# Tuning a helical minibinder against a cupin domain

The target is a cupin type-2 domain-containing protein from Alphaproteobacteria, and the sequence used here may be just one domain of it.

Target sequence: MAFAGFMDQFPALDFPIPQSVVTTRAIASDAGLVVFFTFHEDFELPAHVHKGQWGSVISGQIELTIDGKTATYGPGDDYDIPSGTSHSVKVTAGTRAVDVFEESDRYGLKA

Starting binder, 72 residues: SRAEVVAGFRRAVLAHRRLGVLEFIAAAIDQLRYYYENVAGGDPEALRLLQPAAADLIVRHAPEQRELKRRQ

In silico complex, binder last:
Amino acid sequence: MAFAGFMDQFPALDFPIPQSVVTTRAIASDAGLVVFFTFHEDFELPAHVHKGQWGSVISGQIELTIDGKTATYGPGDDYDIPSGTSHSVKVTAGTRAVDVFEESDRYGLKA
Amino acid sequence: SRAEVVAGFRRAVLAHRRLGVLEFIAAAIDQLRYYYENVAGGDPEALRLLQPAAADLIVRHAPEQRELKRRQ
Repeated sequence: MAFAGFMDQFPALDFPIPQSVVTTRAIASDAGLVVFFTFHEDFELPAHVHKGQWGSVISGQIELTIDGKTATYGPGDDYDIPSGTSHSVKVTAGTRAVDVFEESDRYGLKA
Repeated sequence: SRAEVVAGFRRAVLAHRRLGVLEFIAAAIDQLRYYYENVAGGDPEALRLLQPAAADLIVRHAPEQRELKRRQ
């Protein structure tokens, strides 16, 4: 995504992780939430479940464990996490990704 | 009108519907920027309308492309 400056006009998520670790920019509709993540540090999230999520790695690397199966995703790779499927993630510092959440209120948006 | 801008934007994004997942998202954001800057003249109210339109297209289109890609 060559338009990082333009995307600064999108709201950030009300996200419980400090902006020094991960920066978010998002757009939302009634159908879902599209989030652009920038990871400034190595990041991981333990196993959890929610409604469907899918996404792509723009740059860097994401290690994603879905239903106990681990794979590593690099630039241009897509991943698909079906609704109700347990997953955990490890992200390498410097990674950028876009994720779509089928639950439009998965996260709140900051003004 | 802003409604005509949004309608034009939707058509422009859907012209890219055959792209892969990331490429379609990139095209949608590129078209969002183009319409905001060049058609709407940088009107912040147009941007607020175009953002949910872009999200709607991305969310609806991507499941079809993910399904096709997974079959490949």

The site is a largely hydrophobic surface. The target's strands supply Ile27, Val34, Phe36, Trp54, Val98 and Val100, while Phe6, Met7 and Phe10 lie in or beside a short helix. Polar target residues such as Gln9, Ser56, Asp80 and Glu102 lie among and around them. The binder covers this surface with its second and third helices.

Every structure and every effect on binding described here comes from computation, not from experiment. Each step mutates the template, meaning the best binder so far, and is judged against it.

## Step 1: Ala55Phe

Ala55Phe makes the binder much less likely to bind, by the model. Ala55, on the third helix, rests against the target's Ile27, Ala28 and Ser29. The phenylalanine keeps Ser29 but leaves the other two, reaching instead to target Ala31, Gly32, Leu33, Val34 and Val100.

Elsewhere, binder Ile29 loses target Phe10 and binder Val59 loses target Ala31. The ring probably needs more room than this spot offers, so a wider reach need not mean a better fit. Ala55 stays.

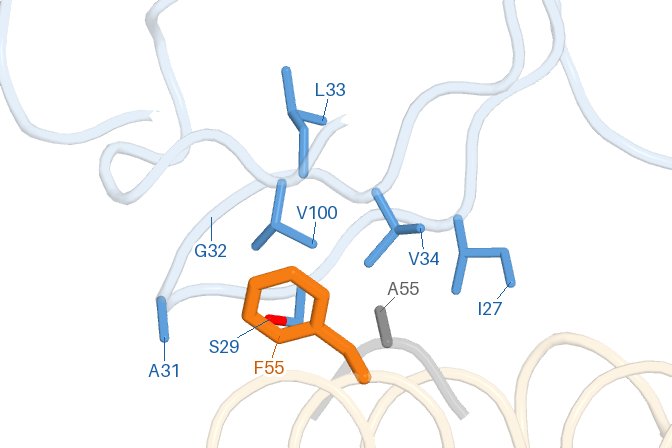
Ala55Phe, with the old side chain in gray, the new one in orange, and target residues including Ile27, Ser29, Val34 and Val100 in blue. Here and below, any dashes link polar atoms that lie close in one sampled model; only those that persist from model to model count as bonds in the text.

## Step 2: Leu32Met

With Leu32Met, the modelled likelihood of binding is about the same. Both side chains lie against the target's Phe6 and Phe10 from the second helix, as suits flexible hydrocarbon-rich groups of similar size. Binder Tyr36 loses its hydrogen bond to target Gln9, while binder Lys69 gains one to the backbone of target Gly76. The template is unchanged.

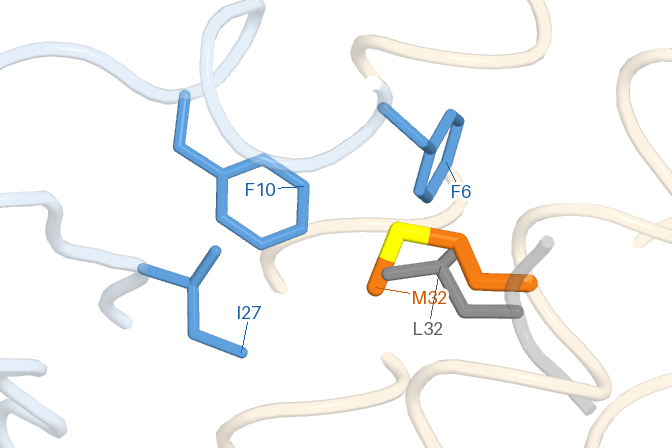
Leu32Met beside target Phe6, Phe10 and Ile27.

## Step 3: Ile29Trp/Leu32Ser

The model finds Ile29Trp/Leu32Ser far less likely to bind. Ile29, on the second helix, sits among the target's Phe6, Met7, Phe10 and Phe36. Tryptophan gives up Phe6 and adds target Phe3 and Ile27. Serine at 32 only grazes Phe6 and no longer reaches Phe10, and binder Ile25 loses target Trp54.

The bulky indole may crowd the interface, or the small polar serine may leave the aromatic rings poorly covered. The pair cannot separate these explanations, and neither mutation is kept.

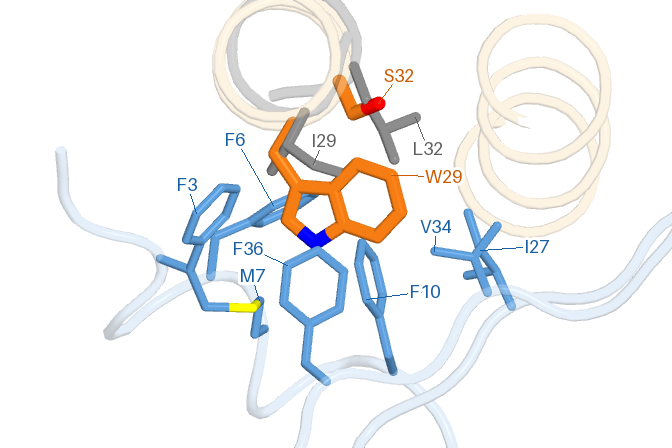
Ile29Trp/Leu32Ser among target Phe3, Phe6, Met7, Phe10 and Phe36.

## Step 4: Ile29Phe/Val59Leu

Ile29Phe/Val59Leu is predicted to be about as likely to bind as the template. Phenylalanine at 29 meets the same target residues that tryptophan did, so trading Phe6 for Phe3 and Ile27 is not necessarily costly. On the third helix, leucine at 59 preserves valine's contacts with target Ala31, Gly32 and Val100 and extends to Glu102.

Both positions remain hydrophobic, which may be why the extra bulk is tolerated. Neither mutation is carried forward.

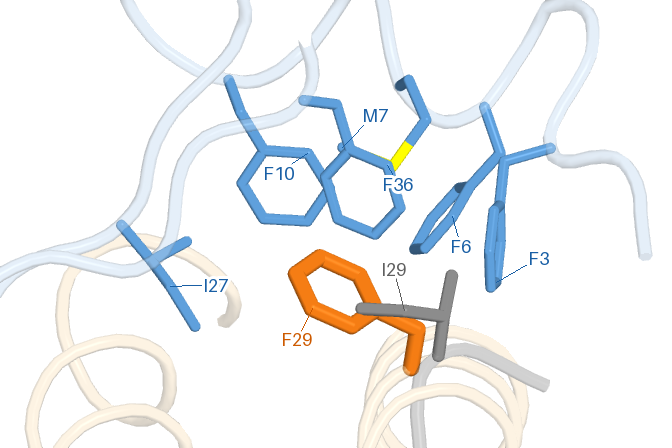
Ile29Phe with target Phe3, Phe6, Met7, Phe10, Ile27 and Phe36.

## Step 5: Ile29Val/Asp30Ala

Ile29Val/Asp30Ala leaves the computed chance of binding essentially unchanged. The shorter valine retains only target Met7, and alanine at 30 lacks the aspartate's contact with target Phe3. These lost contacts would suggest a penalty, so they do not explain the result. The template keeps both original residues.

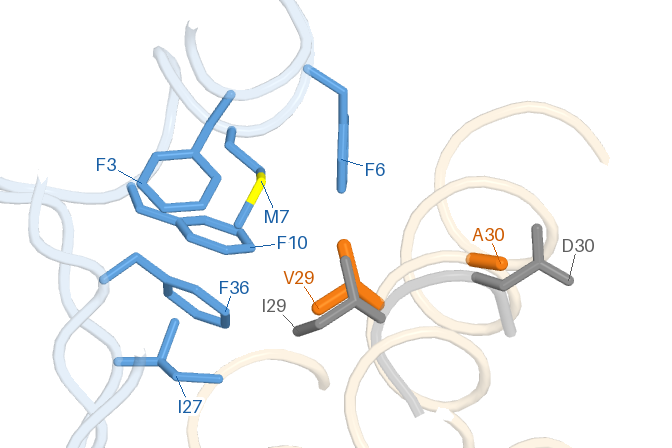
Ile29Val/Asp30Ala near target Phe3, Phe6, Met7, Phe10 and Phe36.

## Step 6: Leu22Arg

Leu22Arg makes the binder more likely to bind, by the model. Leu22, on the second helix, touches the target's Met1, Ser56 and Ile58. Arginine instead lies against target Trp54 and forms hydrogen bonds to Ser56 and the backbone of Val57.

Arginine combines a long hydrocarbon stem with a tip that donates hydrogen bonds. That plausibly suits a place where an aromatic ring adjoins polar groups that leucine cannot satisfy. The Leu22Arg variant becomes the template.

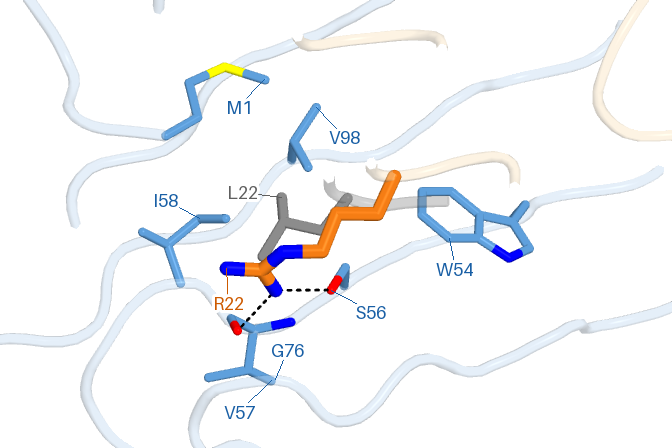
Leu22Arg with target Met1, Trp54, Ser56, Val57 and Ile58.

## Step 7: Ile25Ala/Ala55Val

Binding is much less likely with Ile25Ala/Ala55Val, according to the model. Ile25, on the second helix, nestles among the target's Met1, Phe36, Trp54 and Val98, whereas alanine scarcely reaches even Val98. Valine at 55 keeps the alanine's partners and adds target Gly32, Leu33 and Val34, while binder Gln51 loses target Phe10.

The pair may open a hydrophobic gap in one place and overfill another, though the cost cannot be assigned to either. Both mutations are dropped.

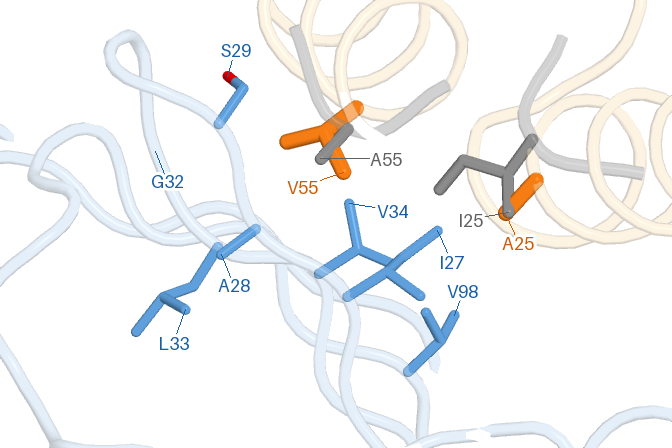
Ile25Ala/Ala55Val with target Ile27, Ala28, Ser29, Val34 and Val98.

## Step 8: Ala55Met

Ala55Met is modelled as far less likely to bind. Methionine loses target Ala28, keeps Ile27 and Ser29, and spreads onto Gly32, Leu33 and Val34. On the neighboring helix, binder Val21 and Ile25 both lose target Trp54.

A flexible chain thus fares poorly here, as the rigid ring did. The likely reason is that a small residue at 55 lets the helix sit close to the target, and a larger one shifts the whole binder. Alanine remains.

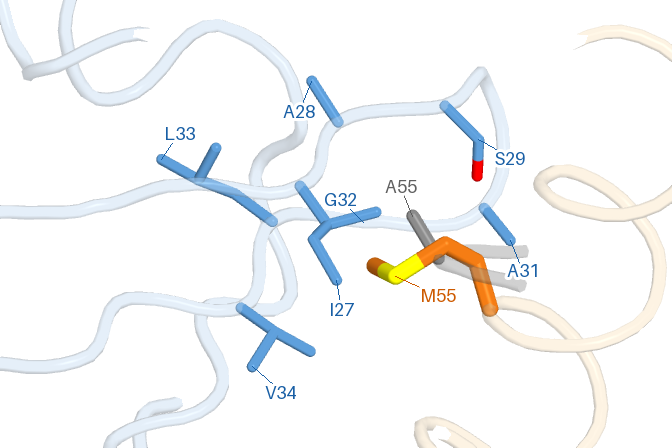
Ala55Met against target Ile27, Ser29, Gly32, Leu33 and Val34.

## Step 9: Ile58Met/Arg66Tyr

For Ile58Met/Arg66Tyr, the predicted likelihood of binding falls sharply. In the template's third helix, Ile58 contacts the target's Val34 and Val100, and Arg66 forms salt bridges with target Asp80 and Glu102. The variant cannot be placed reliably on the target, so its contacts are unknown.

Tyrosine has no positive charge to pair with those acids, and methionine lacks isoleucine's branched shape. Either difference could matter, and the template stands.

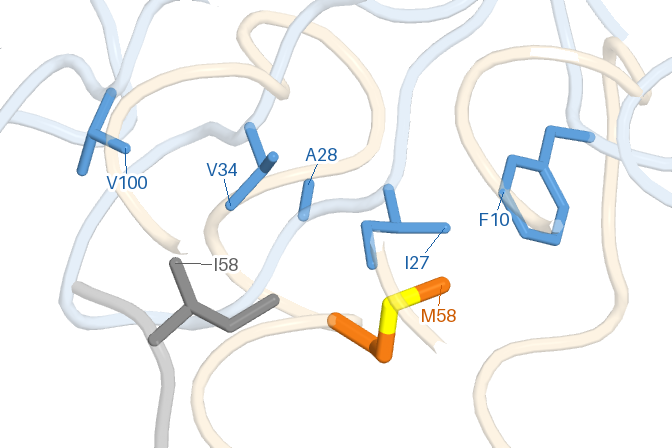
Ile58Met, with the variant laid onto the template's pose, near target Phe10, Ile27, Val34 and Val100.

## Step 10: Ile29Leu

Ile29Leu is neither more nor less likely to bind, by the model. Leucine keeps the target's Met7, Phe10 and Phe36 and lets go of Phe6. Together with the phenylalanine and valine variants, this suggests that position 29 accepts several hydrophobic shapes. The template retains isoleucine.

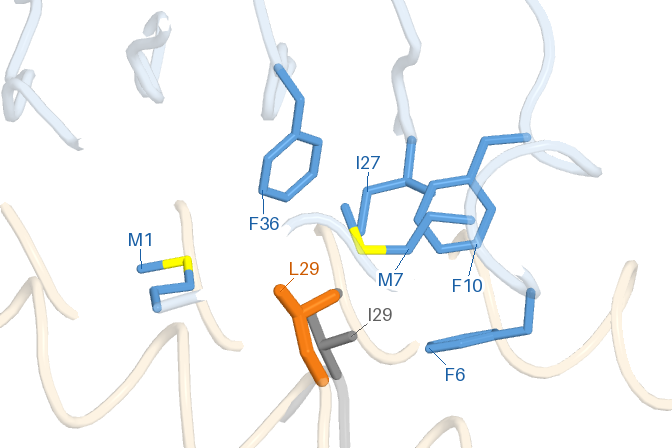
Ile29Leu among target Phe6, Met7, Phe10 and Phe36.

## Step 11: Val59Gln

The model rates Val59Gln much less likely to bind. Glutamine still meets the target's Ala31, Gly32 and Val100, but loses the contact with Glu102 that valine makes in this template. Binder Arg22 also loses its hydrogen bond to the backbone of target Val57, and binder Ile25 parts from target Met1.

Leucine was tolerated here in step 4, so polarity is a likelier cause than size. An amide is costly to bury without a hydrogen-bond partner, and none appears. Val59 stays.

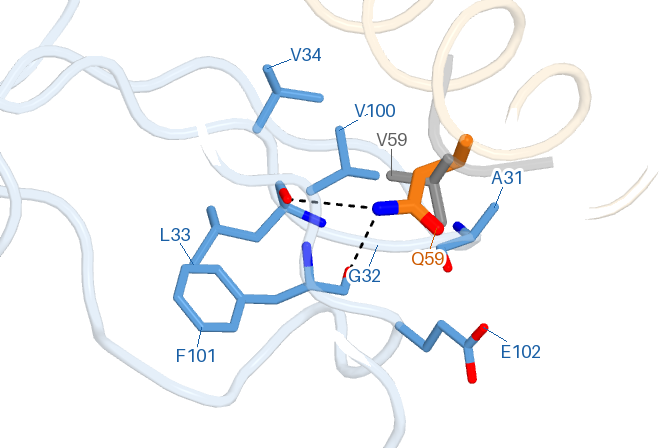
Val59Gln beside target Ala31, Gly32, Val100 and Glu102.

## Step 12: Arg48Ala/Pro63Lys

The binder carrying Arg48Ala/Pro63Lys is more likely to bind, in the model's estimate. Both positions are on the third helix. Neither arginine nor alanine at 48 touches the target consistently, and lysine at 63 lies against target Glu102 just as proline did.

The contacts therefore do not explain the gain. Removing a proline may steady the helix, and a positive charge may suit the nearby glutamate, although no salt bridge is seen. Neither mutation is tested alone, and both join Arg22 in the new template.

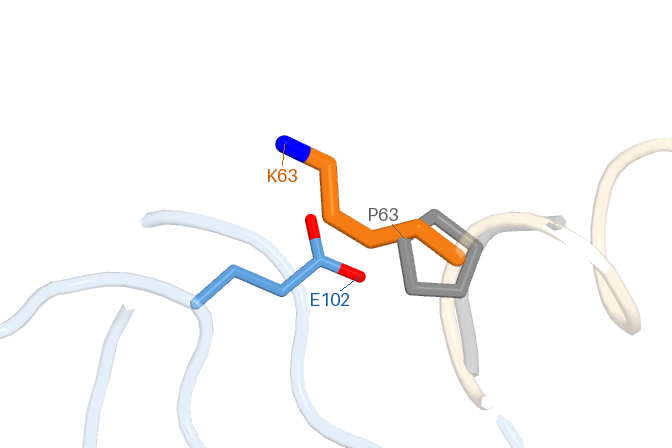
Pro63Lys next to target Glu102.

## Step 13: Asp56Ala/Val59His

Asp56Ala/Val59His greatly lowers the modelled chance of binding. In the template, binder Asp56 makes a backbone hydrogen bond with target Ser29, and Val59 covers target Ala31, Gly32, Val100 and Glu102. The variant's position on the target is too uncertain to read contacts from.

A polar ring at 59 could be unwelcome for the same reason as glutamine, but the loss of the aspartate may also contribute. Neither mutation is kept.

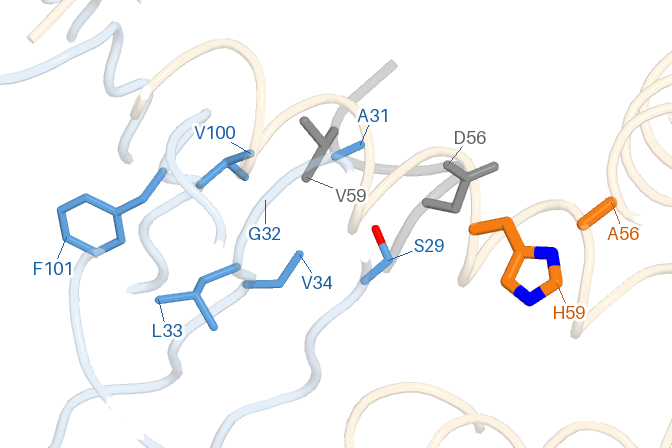
Asp56Ala/Val59His, with the variant laid onto the template's pose, near target Ser29, Ala31, Gly32 and Val100.

## Step 14: Tyr36Phe

Tyr36Phe makes no real difference to how likely the model finds binding. Without its hydroxyl, this second-helix residue loses the hydrogen bond to target Gln9, but the ring still rests on target Phe6 and Gln9. The bond appears dispensable, perhaps because water can satisfy the glutamine equally well. The template keeps Tyr36.

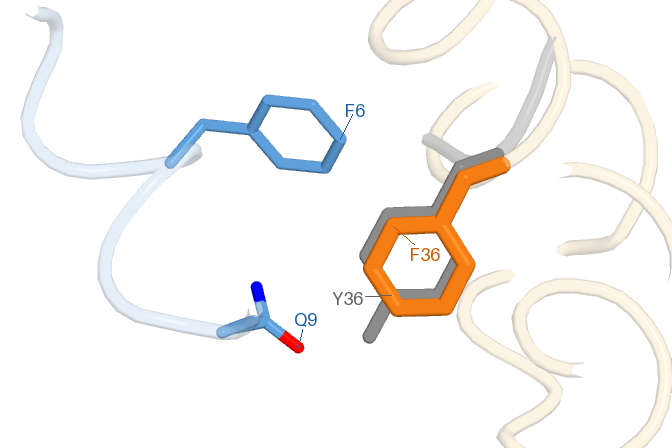
Tyr36Phe with target Phe6 and Gln9.

## Step 15: Leu32Met/Pro52Glu

Leu32Met/Pro52Glu is computed to be roughly as likely to bind as the template. Methionine again covers the target's Phe6 and Phe10. Pro52, on the third helix, only brushes target Ala28 and Ser29, and glutamate makes fuller contact with Ser29, while binder Tyr36 no longer leans on target Gln9.

Position 52 seems peripheral enough to tolerate a charge. The pair is not adopted.

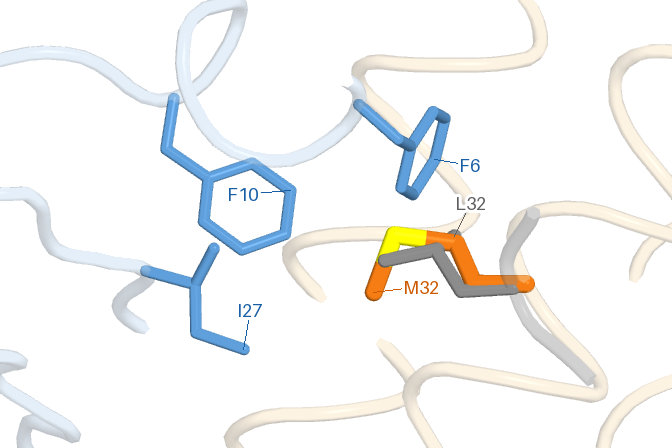
Leu32Met near target Phe6, Phe10 and Ile27.

## Step 16: Glu37Asp/Pro52Ala

With Glu37Asp/Pro52Ala, the predicted odds of binding hold steady. Neither acid at 37, on the second helix, has a lasting target contact, and alanine at 52 skims target Ala28 and Ser29 as proline does. Binder Leu47 loses target Phe6 at no evident cost. Replacing a proline is no guarantee of a gain, and the template is unchanged.

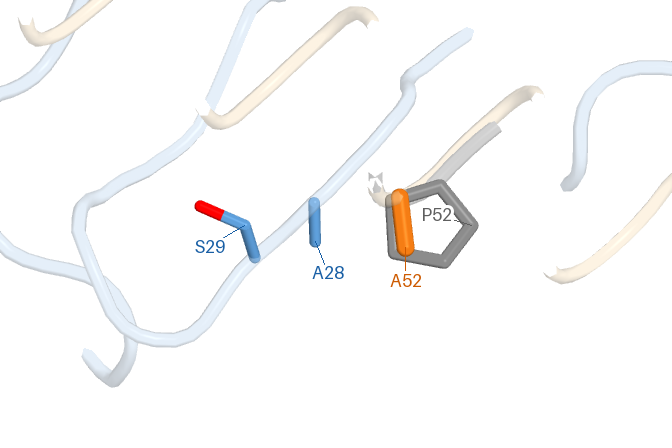
Pro52Ala beside target Ala28 and Ser29.

## Step 17: Arg33Lys

By the model, Arg33Lys is about equally likely to bind. Both residues lie against target Phe6 from the second helix and share a positive charge and a long stem. The contact apparently does not need arginine's particular tip. Arg33 remains.

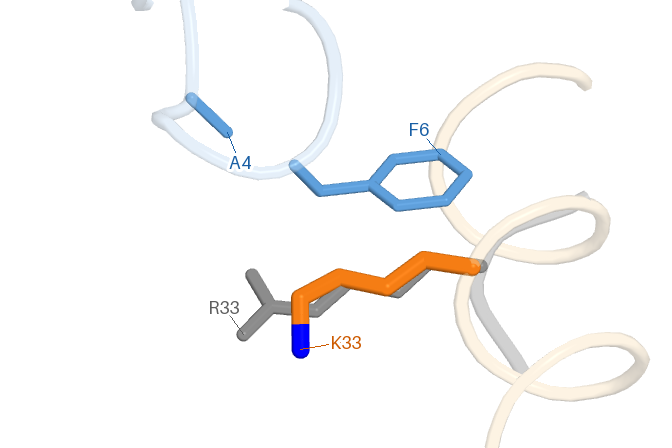
Arg33Lys near target Ala4 and Phe6.

## Step 18: Leu32Met/Arg33Glu

Leu32Met/Arg33Glu leaves the modelled likelihood of binding much as it was. Methionine holds the target's Phe6 and Phe10, and glutamate still touches Phe6 despite the reversed charge. This suggests that the stem at 33 makes the contact and its charge matters little. The template stays as it is.

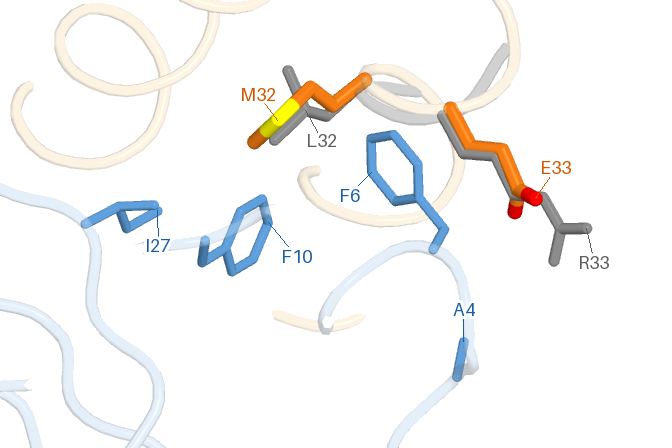
Leu32Met/Arg33Glu with target Ala4, Phe6, Phe10 and Ile27.

## The resulting design

The best design is the template from step 12, which carries Leu22Arg/Arg48Ala/Pro63Lys. By the model, it is much more likely to bind than the starting binder, and its interface is predicted with confidence.

Final sequence: SRAEVVAGFRRAVLAHRRLGVREFIAAAIDQLRYYYENVAGGDPEALALLQPAAADLIVRHAKEQRELKRRQ

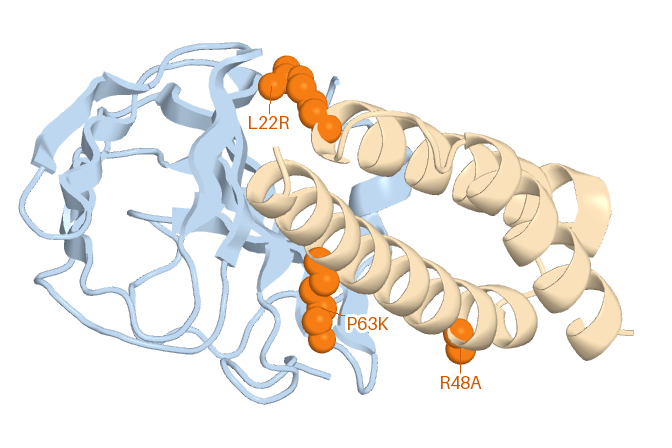
The final complex, with the target in pale blue, the binder in pale orange, and the side chains that differ from the start as orange spheres.

## What this target wants from a binder

The predictions favor a hydrophobic core spread across two helices. Binder Ile25 covers the target's Phe36, Trp54 and Val98, and binder Ile58 covers target Val34 and Val100. Both are worth preserving, though each was changed only alongside another mutation. Binder positions 29 and 32 face the cluster around target Phe6 and Phe10 and accept several medium-sized hydrophobic residues, but not tryptophan and serine together.

On the third helix, the model favors alanine at 55, close against target Ile27 to Ser29, and a nonpolar residue such as valine or leucine at 59. Bulk at 55 and polarity at 59 are the clearest things to avoid.

Around that core, the predictions favor arginine at 22, lying on target Trp54 and hydrogen-bonding to target Ser56. They also favor Lys63 together with Ala48, and support keeping Arg66 paired with target Asp80 and Glu102. Binder positions 33, 37 and 52, and the hydroxyl of Tyr36, appear to leave room for variation.